The binder covers a patch of its target where strands lie alongside loops and parts of helices, presenting a mix of nonpolar, acidic and basic side chains. The target is a MarR family transcriptional regulator from Lactobacillaceae, and the binder is a 63-residue miniprotein that meets it with two helices. All structures and outcomes here are model predictions, so experiments might show something different.

Target sequence: MKNSLGVAIKKANNALARDTAHFAKQLGLTEMQASTINYIADHENSQDVFQRDLEHEFNIRKATASSLVTAMVAKDLLIRVPATKDARYKRLLLTPKARPLAAQIEAFFITSEQRMQRLLASNFQPTYHGLQQLSQTFTDQPTSSPSKKGLKANDN

Starting binder: SREEEKQRLKAIAKKLREQESEARMKLKKAKKSGDKEEAKKLKELIKILLSKIAIVFDAIAAL

Predicted complex (target, then binder):
């Protein structure tokens, strides 16, 4: 196909990921480490954050999340402490070393979002809505999965 | 002694975690009542408490 929306989405995602990775490297972090700091900073006021929350947020396997947390603990970015409600479980807290990094990471994402909204201008809302629709639809109804509607749609 | 210092730090951590739990409860109530100024103050307090808790547990780990 001459114009492929799927290719365009992948290229845009890769470009944004490289932009975030470039920023994170300036802080001595991987992209995933920066994203984890941001997530914990955003949620820890309201709830305990556990490793399983990272698994769900980033859609990564338990072993991958464990390696990520272990590496961040080794870098003094995170510390495991007793959970608020049940001391048998360990929650994740940002260390003092990670706090100024969290502020810089938040500022980066705010600036990045503002840039994208300015760049897209009047196209921002249609683009955002379209991306949300694609994300939800492909999650709920994969093309390769059996579907009552898919069987009729393929008469062409 | 090393053990005495560890127990002192654990007592401090316990008090900080109690303060954190109380502040989170108040924050939940402030959000429910729509008190934005109180919620903002409590979020900042919780951030400070979490920083102190991390410092204390890091100090315990270093012993």
């Amino acid at each position: 196909m001459k114009n492929s929306l799927g290719v365009a989405i992948k290229k845009a995602n890769n470009a944004l990921a490289r932009d975030t990775a470039h920023f994170a490297k300036q802080l001595g972090l991987t992209e995933m480490q920066a994203s984890t700091i941001n997530y914990i900073a955003d949620h820890e006021n309201s709830q305990d954050v556990f490793q399983r929350d990272l698994e769900h947020e980033f859609n990564i396997r338990k072993a991958t999340a464990s390696s990520l947390v272990t590496a961040m603990v080794a870098k003094d970015l995170l510390i495991r402490v007793p959970a608020t409600k049940d001391a048998r479980y360990k929650r994740l807290l940002l260390t003092p070393k990670a706090r100024p990094l969290a502020a810089q990471i938040e500022a980066f994402f705010i600036t990045s979002e503002q840039r994208m909204q300015r760049l897209l201008a009047s196209n921002f809302q249609p683009t955002y809505h379209g991306l949300q629709q694609l994300s939800q639809t492909f999650t709920d109804q994969p093309t390769s999965s059996p579907s009552k509607k898919g069987l009729k749609a393929n008469d062409n | 002694s090393r053990e005495e210092e560890k127990q002192r730090l654990k007592a401090i951590a316990k008090k900080l975690r109690e303060q954190e739990s109380e502040a989170r409860m108040k924050l939940k109530k402030a959000k429910k009542s729509g008190d934005k100024e109180e919620a903002k103050k409590l979020k900042e307090l919780i951030k400070i408490l979490l920083s102190k808790i991390a410092i204390v547990f890091d100090a315990i780990a270093a012993l």

At the outset, the binder's first helix faces target residues E44 to D48, along with A83 and R91. Its second helix lies across target V81, P82, L93 and P96, and reaches N45, D76 and R99. Every change is made in the binder. Each candidate is built from, and compared with, the best design so far, called the incumbent.

The first candidate combines R17Q, L27M, I46A and F57I. In the first helix, R17 hydrogen-bonds to the backbone of target A83 and sits near target R91, while L27 grazes target N45. In the second, I46 rests against target N45 and F57 against target V81 and P82. What do these changes do together?

Result: Predicted binding is far weaker, and the starting design stays. The model cannot place this candidate reliably. Smaller side chains at 46 and 57 may give up useful packing, but no single change can be blamed.

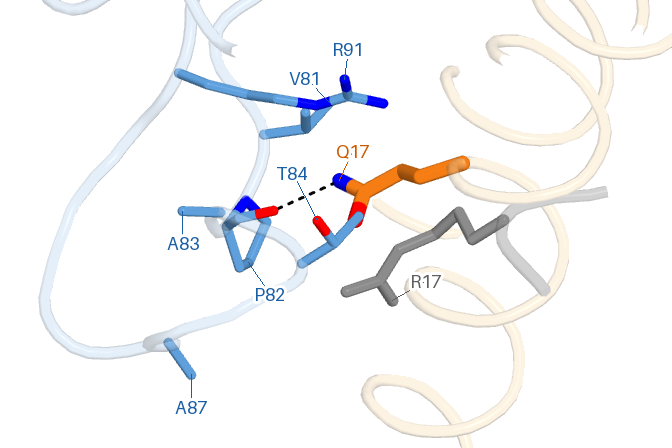
R17Q near target P82, A83 and R91, with the old side chain gray, the new one orange and target residues blue. In every panel, a dashed line is a polar contact in that particular model; only those that persist from model to model count as bonds in the text.

Next come E20D, L50W, A54F and F57L. Binder E20 forms a salt bridge with target R91, close to the acidic target D48. L50 touches target E44, A54 only brushes target I79 and L93 to P96, and F57 covers target V81 and P82. How does the interface take this redistribution of bulk?

Result: The predicted effect is strongly negative, with no dependable binding arrangement, so the changes are dropped. The new rings might crowd the target, or the shorter aspartate might fall short of R91; the group does not separate these possibilities.

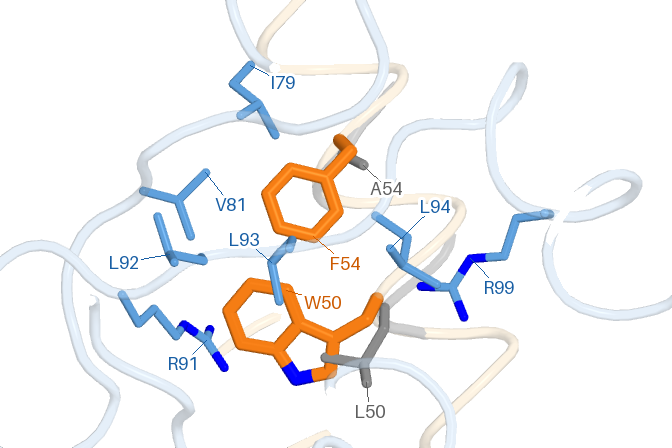
L50W and A54F, overlaid on the earlier design's pose, near target I79, L93 and R99.

A54V on its own adds two methyl groups where the binder's alanine hardly reaches target I79 and L93 to P96. Does the extra size matter?

Result: Predicted affinity is about the same, and alanine stays. The valine settles against target I79 and L93, but binder I53 and I55 lose their packing and binder K31 loses a hydrogen bond to target S46. The gains and losses may cancel.

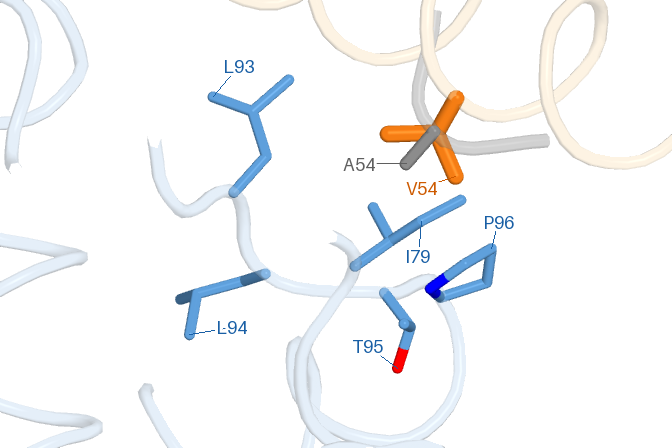
A54V beside target I79, L93 and P96.

L50I keeps the size of a second-helix side chain but moves its branch closer to the backbone. The leucine lies against target E44. Can shape alone make a difference?

Result: The candidate is more likely to bind, by the model, and becomes the incumbent. I50 touches target N45 and L93 as well as E44. Binder R24 gains a hydrogen bond to the backbone of target S46 and binder K47 meets target N45, although the bond from binder K31 disappears. Isoleucine probably fits the space between these target residues more closely.

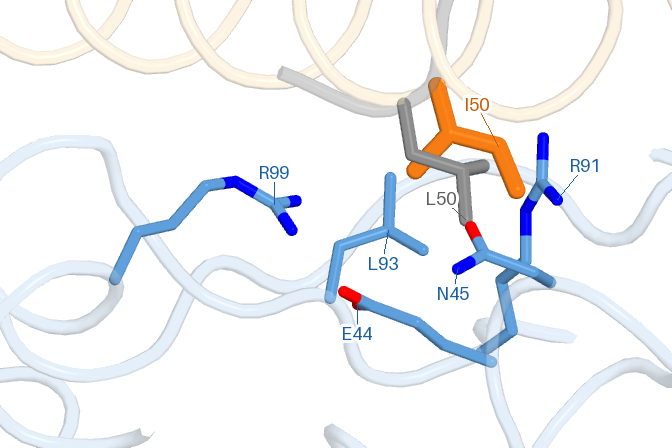
L50I among target E44, N45 and L93.

A61Y places a large aromatic side chain near the end of the second helix, where alanine makes only glancing contact with target I79. What follows?

Result: Predicted binding is essentially unchanged, so the change is set aside. The tyrosine lies on target I79 and hydrogen-bonds to the backbone of target R80, and binder E20 gains a bond to target T84. Binder I50, however, loses touch with target L93, which may offset these additions.

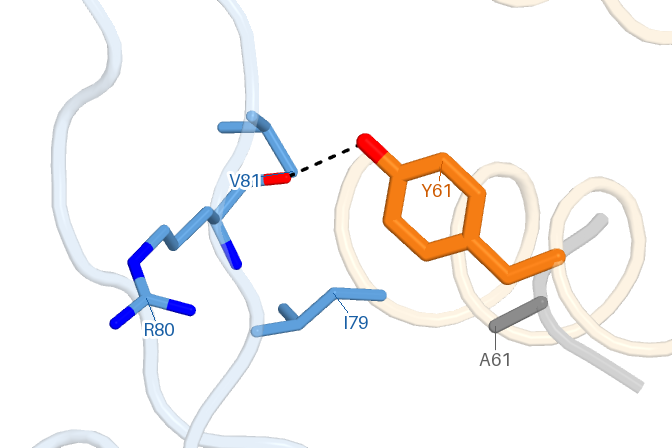
A61Y beside target I79, R80 and V81.

Now R17K, A54V, D58K and A61Y arrive together. Binder R17 touches target P82 and bonds to the backbone of target A83, near the like-charged target R91. D58 sits near another acid, target D76, and both alanines just skim target I79. How does this combination fare?

Result: Predicted affinity is higher, and all four changes pass into the new incumbent. K17 keeps the backbone bond without sitting so near R91. K58 forms a salt bridge with D76 and joins V54 and Y61 against I79; V54 also meets target L93, and Y61 bonds to the target R80 backbone. Binder R24 trades backbone bonds for a salt bridge with target D48. Relief of charge repulsion and fuller packing are both plausible reasons, but the credit belongs to the set.

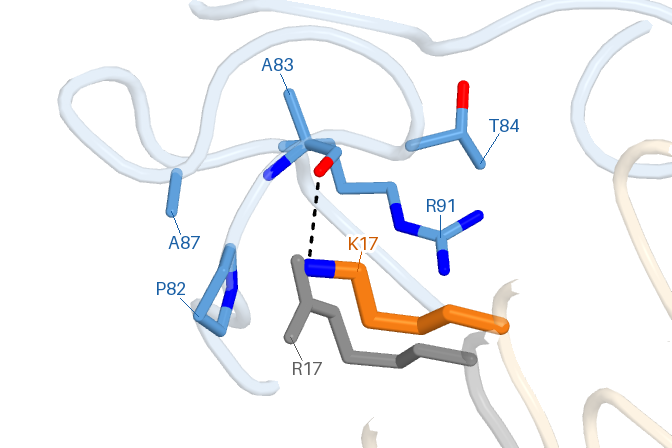
R17K near target P82, A83 and R91.

E20R reverses a charge in the first helix. The binder's glutamate pairs with target R91 but also lies close to target D48. Which neighbor matters more?

Result: The candidate is far less likely to bind, by the model, which finds no convincing way to dock it. E20 stays. Arginine probably replaces attraction to R91 with repulsion, in a region that already holds binder R24. Losing the same salt bridge could also have contributed when E20D was tried in a group.

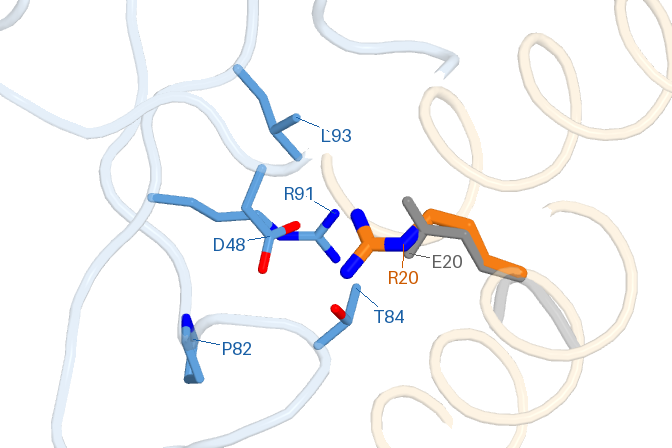
E20R, overlaid on the earlier design's pose, near target D48 and R91.

K17W, E20W, I50Y and I53W bring aromatic rings to both helices. Binder K17 bonds to the target A83 backbone, E20 pairs with target R91, I50 contacts target E44, N45 and L93, and I53 lightly touches target V81, R91 and L93. Can broad rings stand in for these side chains?

Result: Predicted affinity is much lower, no reliable complex emerges, and the incumbent stands. The loss of E20 is again a suspect, as is crowding, though neither is tested alone here.

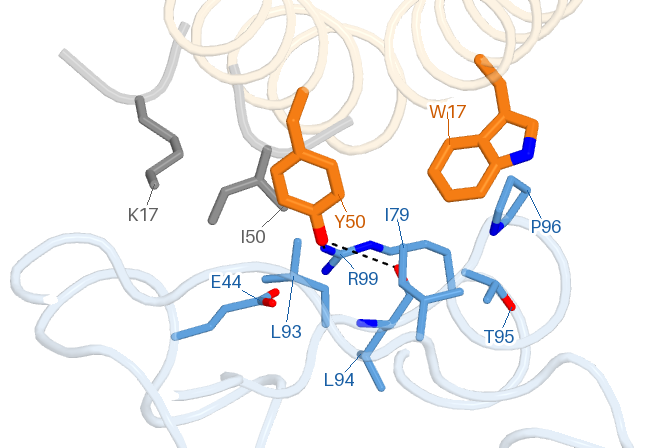
I50Y and K17W, with target residues including E44, L93 and R99.

S51N lengthens a polar side chain in the second helix. The serine bonded to target R99 in the starting design but has no lasting target contact in the incumbent. What does an amide do here?

Result: The predicted effect is positive, and N51 is carried forward. It hydrogen-bonds to target R99, probably helped by its longer reach. Binder R24 and L27 also settle against target N45, and R24 bonds to the target Q47 backbone, while binder K58 leaves target I79. The benefit may therefore extend beyond the changed position.

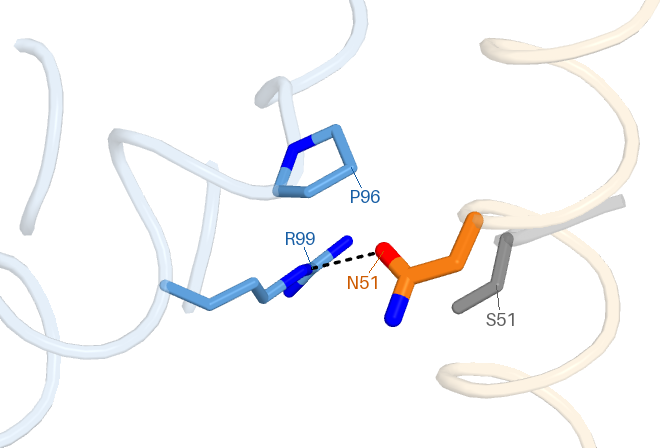
S51N beside target P96 and R99.

Y61F removes the hydroxyl from the binder tyrosine that lies on target I79 and bonds to the backbone of target R80. How much does that group count?

Result: The predicted effect is neutral, and tyrosine is retained. Phenylalanine loses the bond but still covers I79, while binder K17 and N51 gain packing with target T84 and P96, respectively. The hydrogen bond appears dispensable.

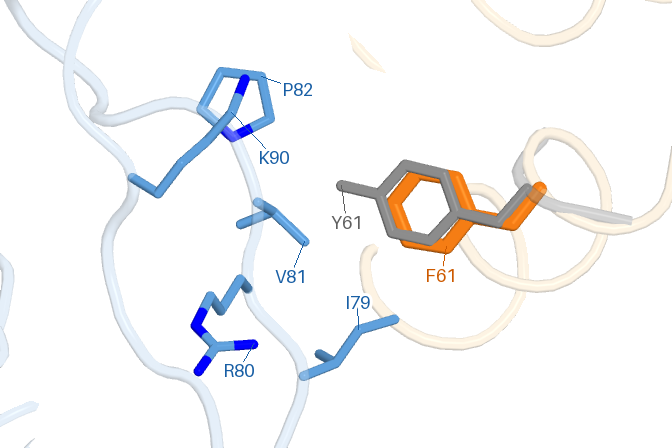
Y61F near target I79 and R80.

Y61A removes the ring as well, taking away the side chain that meets target I79 and R80. What happens with the original alanine back in place?

Result: Predicted binding is weaker, so Y61 stays. Alanine makes no persistent contact with the target. Together with Y61F, this suggests that the ring's packing on I79 is what counts. Its value seems to depend on its surroundings, since adding tyrosine alone to an earlier incumbent made no clear difference.

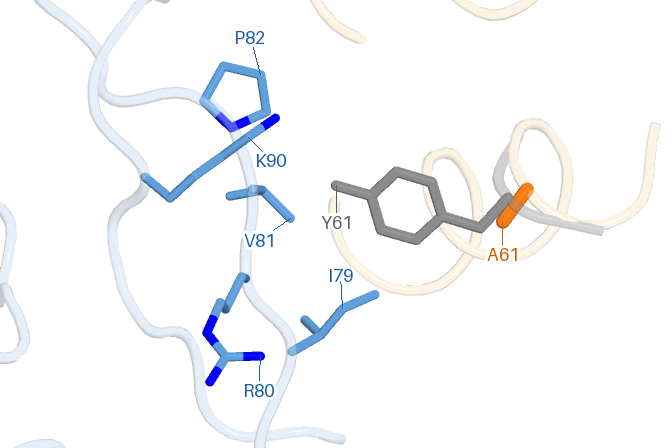
Y61A near target I79, R80 and V81.

I50F puts a ring where the binder's isoleucine now contacts target E44 and L93. How does this site respond to a larger side chain?

Result: The candidate is about as likely to bind, by the model, and I50 remains. Phenylalanine touches the same target residues. Binder I53 gains packing on target L93, while binder N51 exchanges its bond to target R99 for contact with P96. A ring evidently can fit, so bulk at 50 need not explain the earlier outcomes with tryptophan and tyrosine.

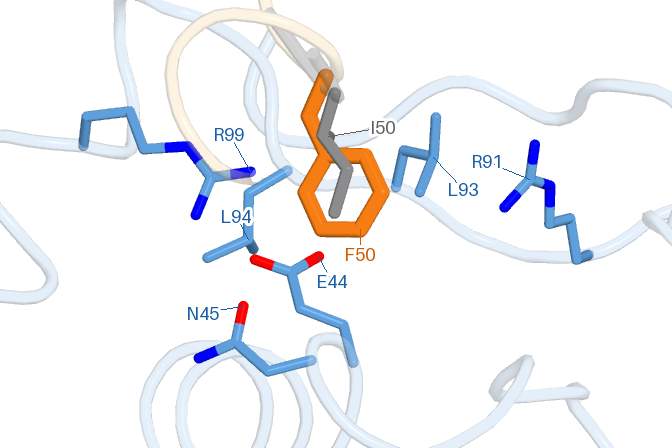
I50F among target E44, L93 and R99.

F57H swaps the binder ring lying over target V81 and P82 for a smaller, more polar one. Does the kind of ring matter?

Result: Predicted affinity hardly moves, and F57 is kept. Histidine rests on the same residues, suggesting that a flat face serves here even when it is partly polar.

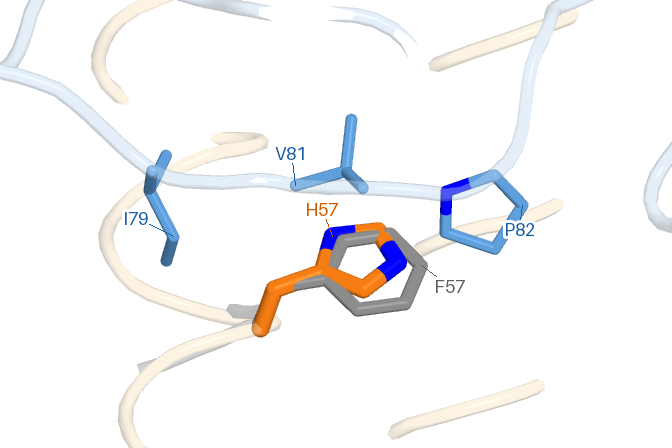
F57H beside target V81 and P82.

N51D turns the binder amide that hydrogen-bonds to target R99 into an acid of similar size. What does the charge contribute?

Result: There is no clear predicted effect, so N51 stays. Aspartate forms a salt bridge with R99 and touches target P96, while binder R24 loses its packing on target N45. The cost of stripping water from a charged group may consume what the pairing gains.

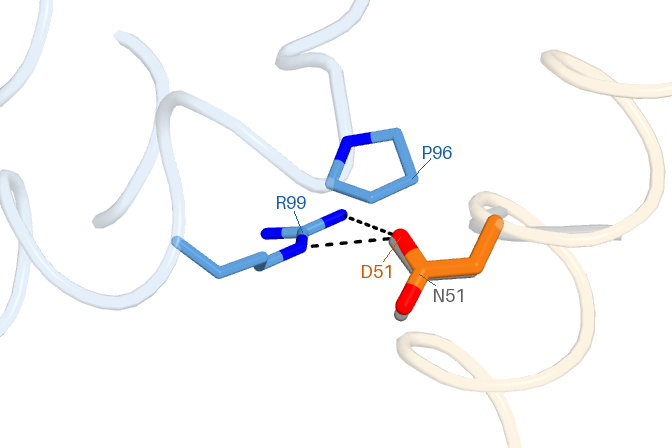
N51D beside target P96 and R99.

V54N introduces a polar group where the binder's valine nestles among target I79, L93, T95 and P96. How does an amide fare among them?

Result: Predicted binding is much as before, and valine is retained. Asparagine gives up I79 and L93, keeps T95 and P96, and hydrogen-bonds to the backbone of target L94. Binder N51 loses its bond to target R99 as other packing shifts. The backbone partner probably helps make a polar group acceptable here.

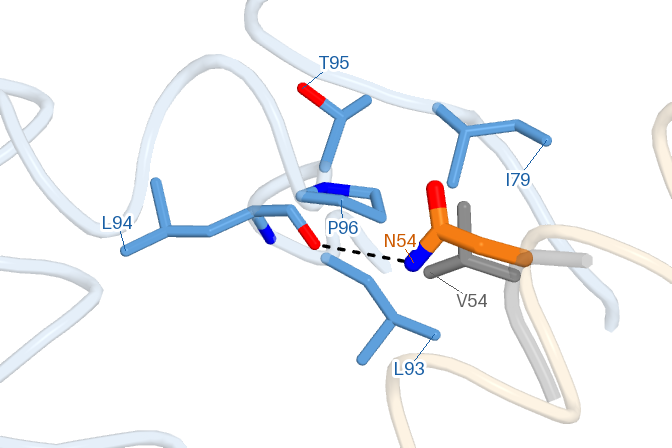
V54N near target L93, L94, T95 and P96.

Another candidate joins S21H, K43I, K47R and F57Y. Binder S21 scarcely reaches target T84, K43 leans on target N45, K47 lies along target R99, and F57 covers target V81 and P82. What is their combined effect?

Result: Predicted affinity stays level, and the incumbent holds. H21 finds no stable partner, I43 only grazes N45, and Y57 preserves the ring's contacts. R47 still lies along R99, with their positive charges close. The set seems tolerated, though opposing effects could be hidden within it.

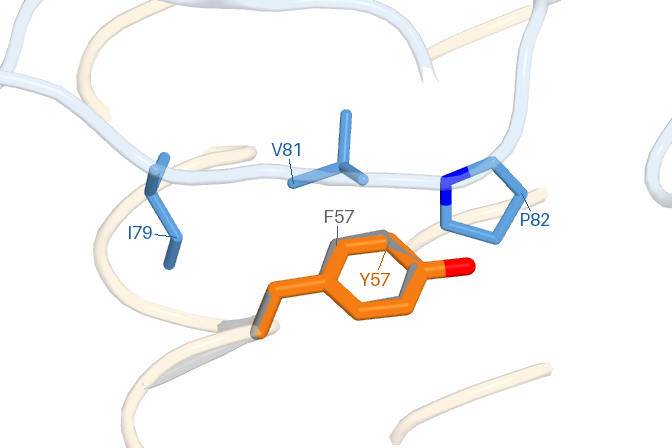
F57Y beside target I79, V81 and P82.

The best design overall is the one produced by S51N, which also carries R17K, L50I, A54V, D58K and A61Y. Its predicted binding is far stronger than that of the starting design, and the model is confident in its interface.

Final binder: SREEEKQRLKAIAKKLKEQESEARMKLKKAKKSGDKEEAKKLKELIKILINKIVIVFKAIYAL

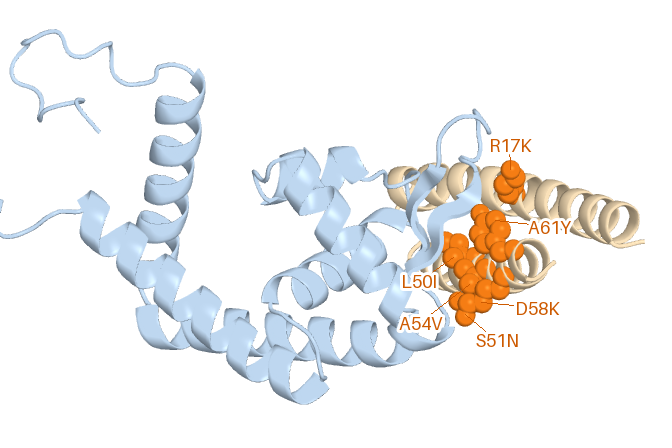
The whole final complex, with the target pale blue, the binder pale orange and side chains that differ from the start as orange spheres.

For this target, the predictions favor a first helix that matches the local charges: glutamate at binder position 20 facing target R91, and arginine at 24 engaging target D48 and the nearby backbone, although 24 is never varied. Along the second helix, they favor isoleucine or phenylalanine at 50 against target E44 and L93, and asparagine or aspartate at 51 toward target R99. Position 54 accepts valine for packing or asparagine for a backbone bond. Rings suit 57, over target V81 and P82, and 61, over target I79, where the hydroxyl is optional. Lysines at 17 and 58, the latter paired with target D76, have support only as part of a group.

The predictions argue against arginine at binder position 20, against stripping the ring from 61 in the finished interface, and against replacing several established contacts with bulky aromatics at once. They also favor judging the interface as a whole, because a new contact often comes with the loss of another.